Client: The target is UPF0248 protein B7L68_05985 from Thermoproteus: MGHTPRSSGRSSARGRLLRPDAGTSVNPIRGILNKLRWTGQRGSIVYVNRGSPGDLAEISTEELAEIGHGGFTTKSGAYIPYHRVVEIRDGEGKVLLKRRR

The starting nanobody, numbered sequentially, is: QVKLEESGGGLVQAGGSLRLSCAASERTFNYQAMAWFRQAPGAEREFVAVIFRLSGRTYYADSVKGRFTISRDNAKVTVYLQMNNLKREDTAVYFCAVLAKVGSVGSPESYDYWGQGTQVTVSS

Consultant: All structures and outcomes here are computed rather than measured, so real binding may differ.

Client: What does Y to H at position 59 of the binder do?

Consultant: Y59, in CDR2, rests against target V46 and L56. Predicted binding is improved, making this the best design so far. H59 keeps the L56 contact, and its smaller, more polar ring may fit better here.

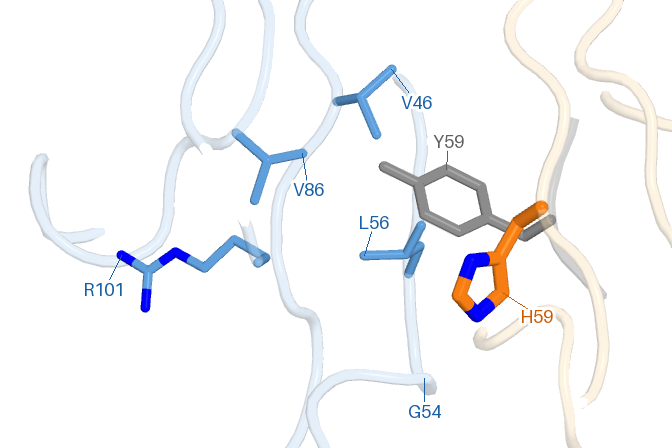
Y to H at position 59, with the old side chain gray, the new one orange, and target residues including V46, L56 and R101 blue. Dashes in these pictures mark polar contacts in a single prediction; some don't hold up in repeat predictions, and the text doesn't count them.

Client: And H to Q at that position?

Consultant: H59 leans on target L56. The modelled interface deteriorates sharply, so H stays. No reliable binding pose emerges, which suggests that a flexible amide cannot replace a flat ring.

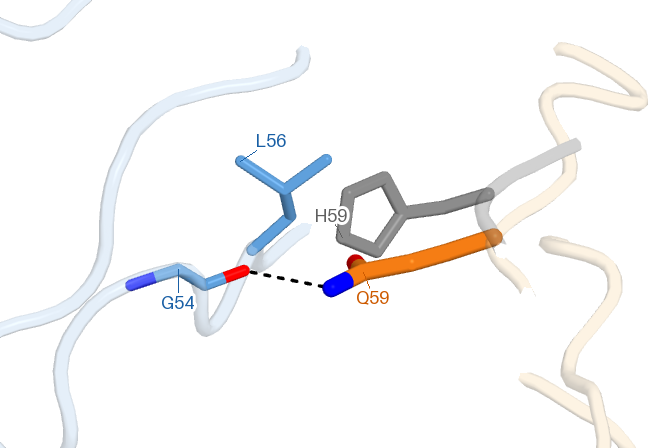
H to Q at position 59, beside target G54 and L56.

Client: What about F to Y at position 52 with S to E at position 55?

Consultant: In CDR2, F52 contacts target V46, L56, A57 and E58, while S55 hydrogen-bonds to E58 through both backbone and side chain. Predicted binding is greatly reduced, and the mutant cannot be placed with confidence. The added hydroxyl may crowd the site, or the new acid may repel E58.

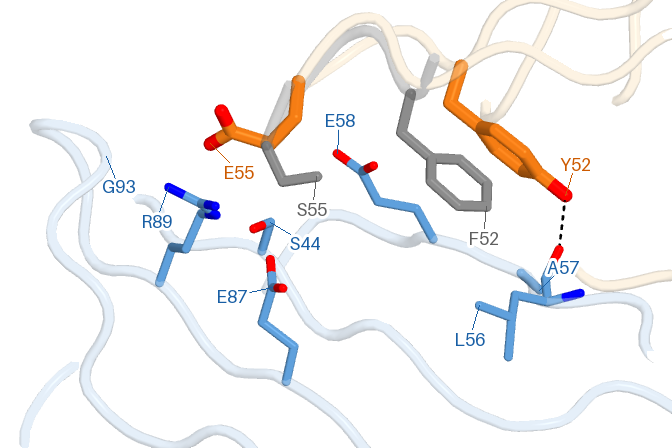
F to Y at position 52 and S to E at position 55, near target L56, A57 and E58.

Client: How does S to T at position 104 fare?

Consultant: S104, in CDR3, hydrogen-bonds to target N49 and lies against D55. The change is predicted to impair binding and is dropped. T104 makes the same contacts, so they do not explain the loss.

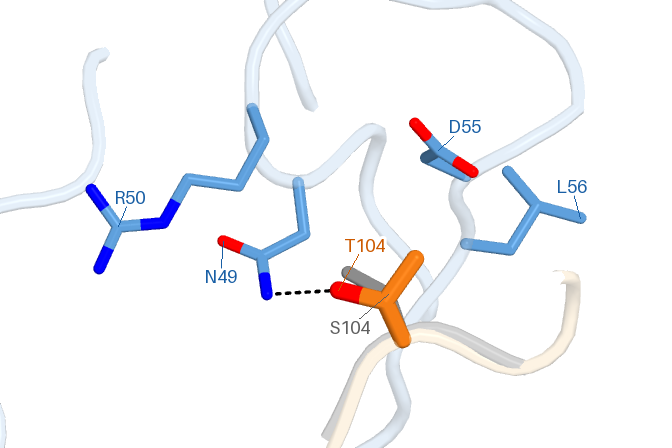
S to T at position 104, with target N49 and D55.

Client: And G to R at position 103 plus S to N at position 104?

Consultant: G103 only grazes target N49, L56 and A57, while S104 bonds to N49. The modelled interface deteriorates badly, leaving no dependable pose. The loop may lack room, though either change could be responsible.

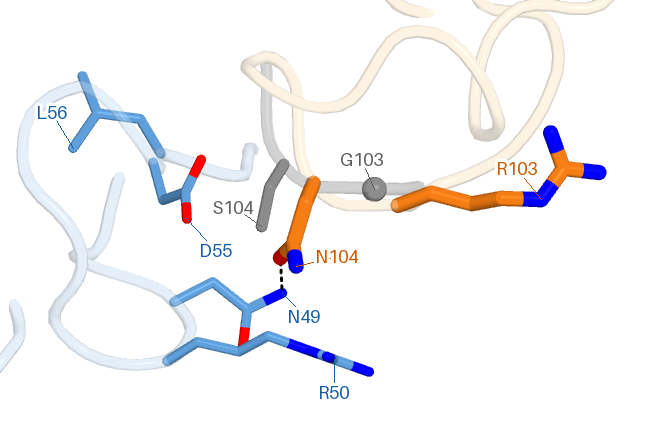
G to R at position 103 and S to N at position 104, near target N49, R50 and D55.

Client: What about G to L at position 103 alone?

Consultant: G103 makes only that light contact, yet predicted binding is much reduced without it. The pose is uncertain. Glycine may permit a backbone shape or close approach that leucine cannot.

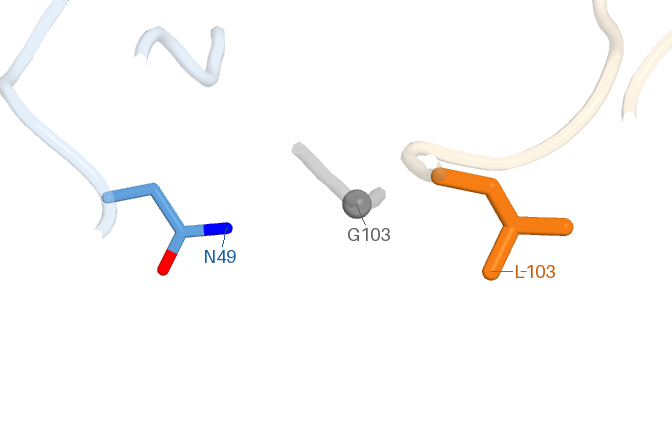
G to L at position 103, beside target N49.

Client: What happens with S to Q at position 55?

Consultant: S55 holds target E58 by hydrogen bonds. Glutamine is predicted to impair binding severely, with no trustworthy pose. It can donate hydrogen bonds too, but is probably too long to reproduce serine's geometry.

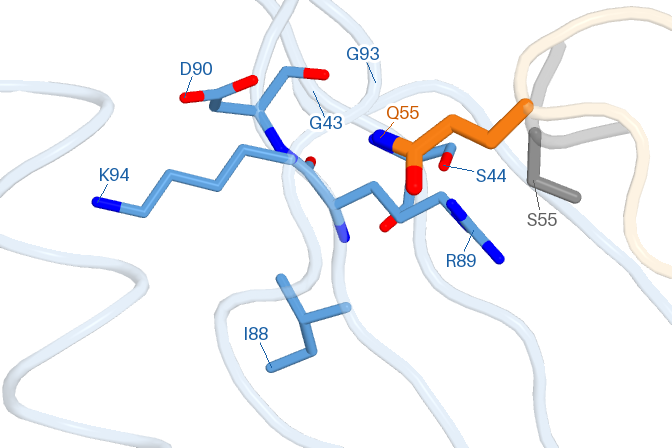
S to Q at position 55, overlaid on the earlier pose near target S44 and R89.

Client: And G to I at position 103?

Consultant: G103 skims target N49, L56 and A57. Predicted binding is again greatly reduced, and the binder's placement is unresolved. A branched side chain restricts the backbone, which fits the idea that this spot needs glycine's size or flexibility.

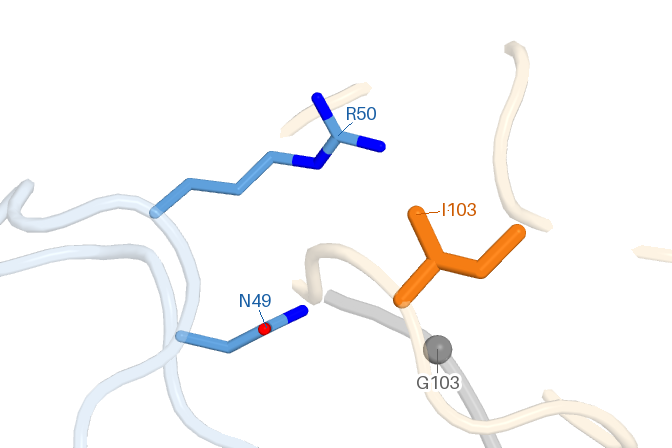
G to I at position 103, near target N49 and R50.

Client: What of S to G at position 104 with S to Y at position 107?

Consultant: S104 bonds to target N49 and contacts D55, which S107 hardly reaches. The modelled interface improves, and both changes enter the best design so far. G104 gives up the hydrogen bond, while Y107 settles against D55. A freer loop or the ring's broader surface could explain the gain; neither change is isolated.

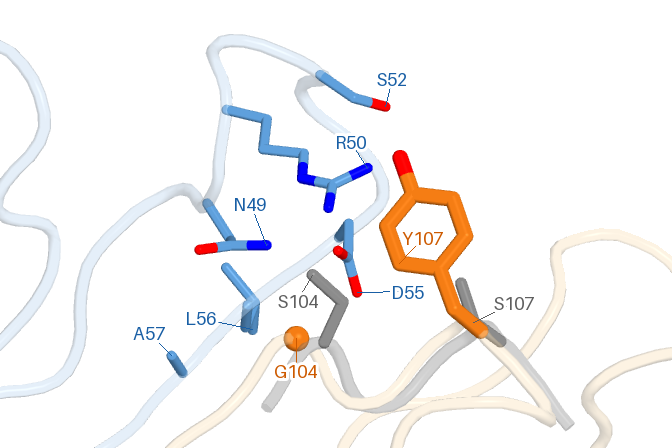
S to G at position 104 and S to Y at position 107, with target N49, S52 and D55.

Client: How about S to D at position 55 and Y to R at position 107?

Consultant: S55 bonds to target E58, and Y107 rests on target D55. Together the changes are predicted to impair binding heavily, and no convincing pose remains. An acid beside E58 is a plausible cause, but losing the ring may also matter.

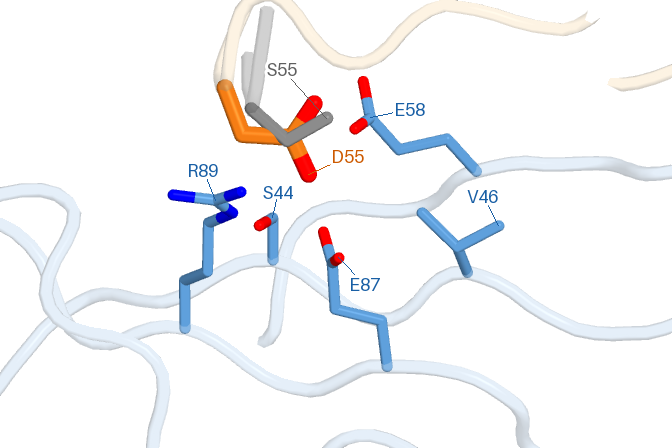
S to D at position 55, overlaid on the earlier pose near target E58, E87 and R89.

Client: And V to L at position 102 with G to Y at position 104?

Consultant: V102 touches target I59, and G104 brushes target N49, D55 and L56. Predicted binding is steeply reduced, without a clear pose. Both changes add bulk, so either may crowd CDR3.

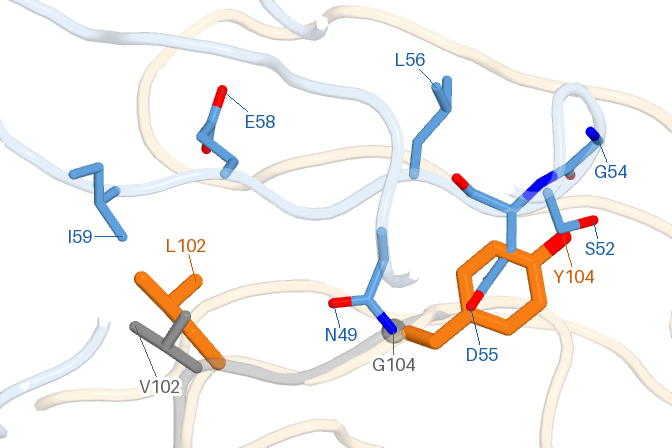
V to L at position 102 and G to Y at position 104, overlaid on the earlier pose near target N49, D55 and I59.

Client: What does F to I at position 52 do?

Consultant: F52 spans target V46, L56, A57 and E58. The modelled interface deteriorates greatly, and the new contacts are uncertain. Hydrophobicity alone seems insufficient, as isoleucine lacks a broad face to cover these strands.

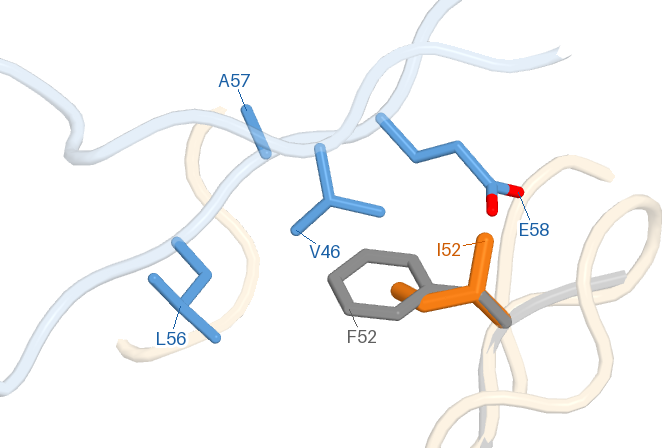
F to I at position 52, overlaid on the earlier pose with target V46, L56, A57 and E58.

Client: And F to W at position 52 with Y to R at position 107?

Consultant: F52 covers that same patch, and Y107 meets target D55. Predicted binding is far reduced. W52 loses target V46, and R107 scarcely reaches target S52 and D55. Binder L54 and S55 lose their backbone hydrogen bonds to target E58, and L54 its packing there. The larger ring may push CDR2 away, though the arginine could contribute.

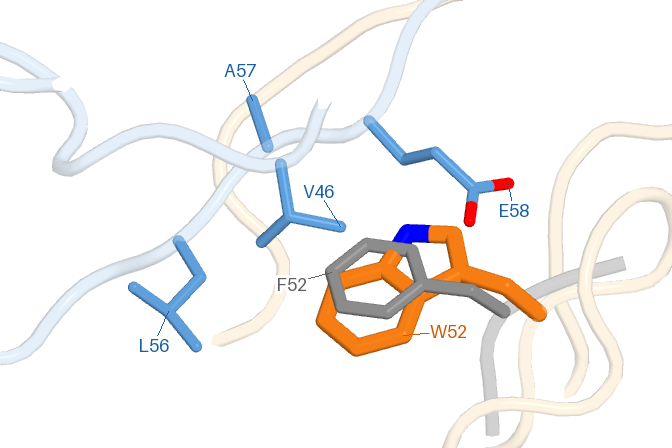
F to W at position 52, among target V46, L56, A57 and E58.

Client: What about Q to N at position 32 with G to L at position 106?

Consultant: Q32, in CDR1, lightly touches target E58, and the G106 backbone bonds to target D55. This pair is predicted to improve binding and is carried forward. L106 keeps that bond and adds packing against D55, while N32 remains marginal and binder H59 loses a hydrogen bond to the target G54 backbone. The added packing may explain the gain, but neither change is tested alone.

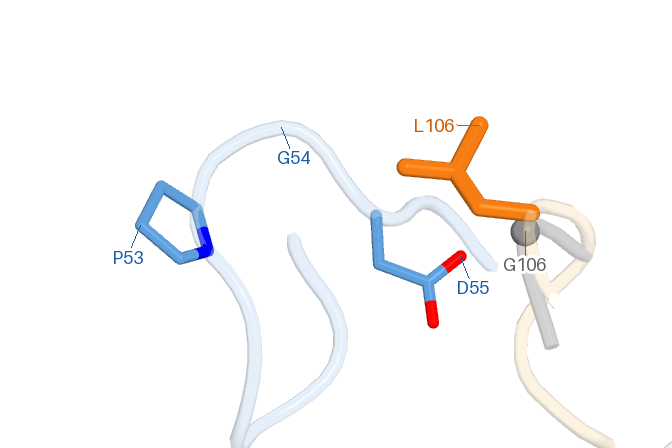
G to L at position 106, with target P53, G54 and D55.

Client: How does V to Y at position 105 fare?

Consultant: V105 sits against target L56, pairs with its backbone, and makes a backbone hydrogen bond to target D55. Predicted binding is strongly reduced, so V stays. Y105 keeps those contacts, adds packing on D55 and bonds to the target G54 backbone. The contacts do not explain this result.

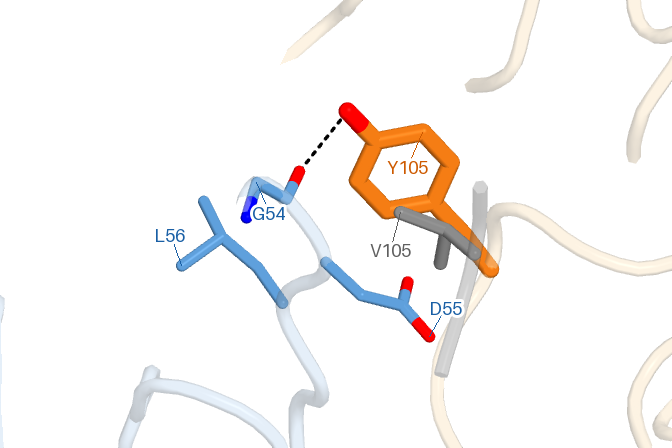
V to Y at position 105, beside target G54, D55 and L56.

Client: And R to Y at position 57?

Consultant: R57, in CDR2, contacts target V46 and forms a salt bridge with E87. The modelled interface improves, and this mutant becomes the best design so far. Y57 lies across target V46, L56, V86 and E87, and binder N32 gains a hydrogen bond to the target E58 backbone. Covering this largely hydrophobic patch seems to outweigh the lost charge pair.

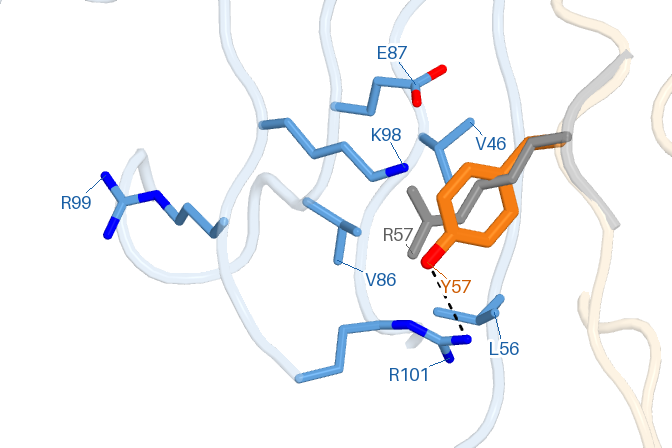
R to Y at position 57, with target V46, L56, V86 and E87.

Client: What about F to Q at position 52?

Consultant: F52 still covers target V46, L56, A57 and E58. The change is predicted to impair binding drastically, with no reliable pose. A polar, flexible chain probably cannot replace the ring's packing.

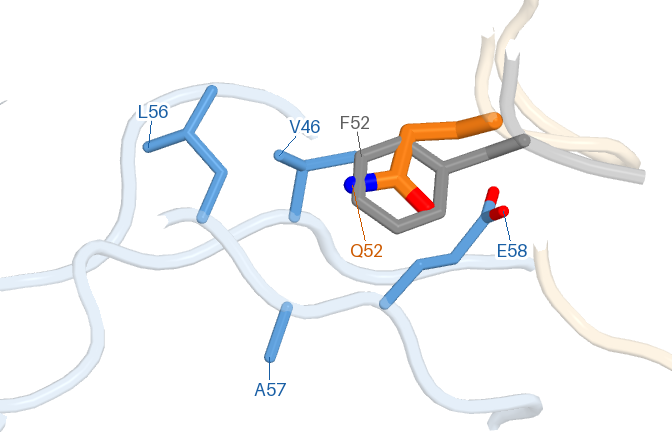
F to Q at position 52, near target V46, L56, A57 and E58.

Client: Which design is best overall?

Consultant: The one carrying N32, Y57, H59, G104, L106 and Y107. Its modelled interface is confident, and predicted binding is greatly improved over the start: QVKLEESGGGLVQAGGSLRLSCAASERTFNYNAMAWFRQAPGAEREFVAVIFRLSGYTHYADSVKGRFTISRDNAKVTVYLQMNNLKREDTAVYFCAVLAKVGGVLYPESYDYWGQGTQVTVSS

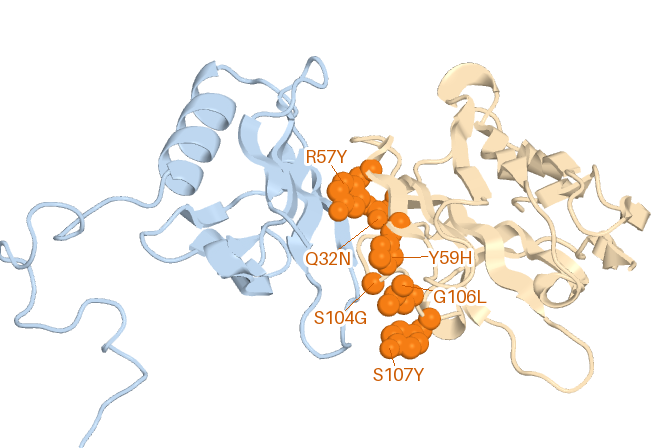
The whole final complex, target pale blue and binder pale orange, with side chains that differ from the start as orange spheres.

Client: What does this target want from a binder?

Consultant: The predictions favor rings over the target strands around V46 and L56: phenylalanine at binder position 52, tyrosine at 57 and histidine at 59, which also bonds to target R101 in the final model. Target E58 takes hydrogen bonds from binder N32, the L54 backbone and a short, neutral S55.

In CDR3, they favor glycine at 103 and a small residue at 104, with compact valines at 102 against target I59 and at 105 against target L56. Larger side chains fit farther along, with L106 on target D55 and Y107 ending up on target S52. They argue against replacing binder F52, putting longer or acidic residues at 55, or adding bulk from 102 to 105, although the evidence on acids and on position 102 comes only from paired changes.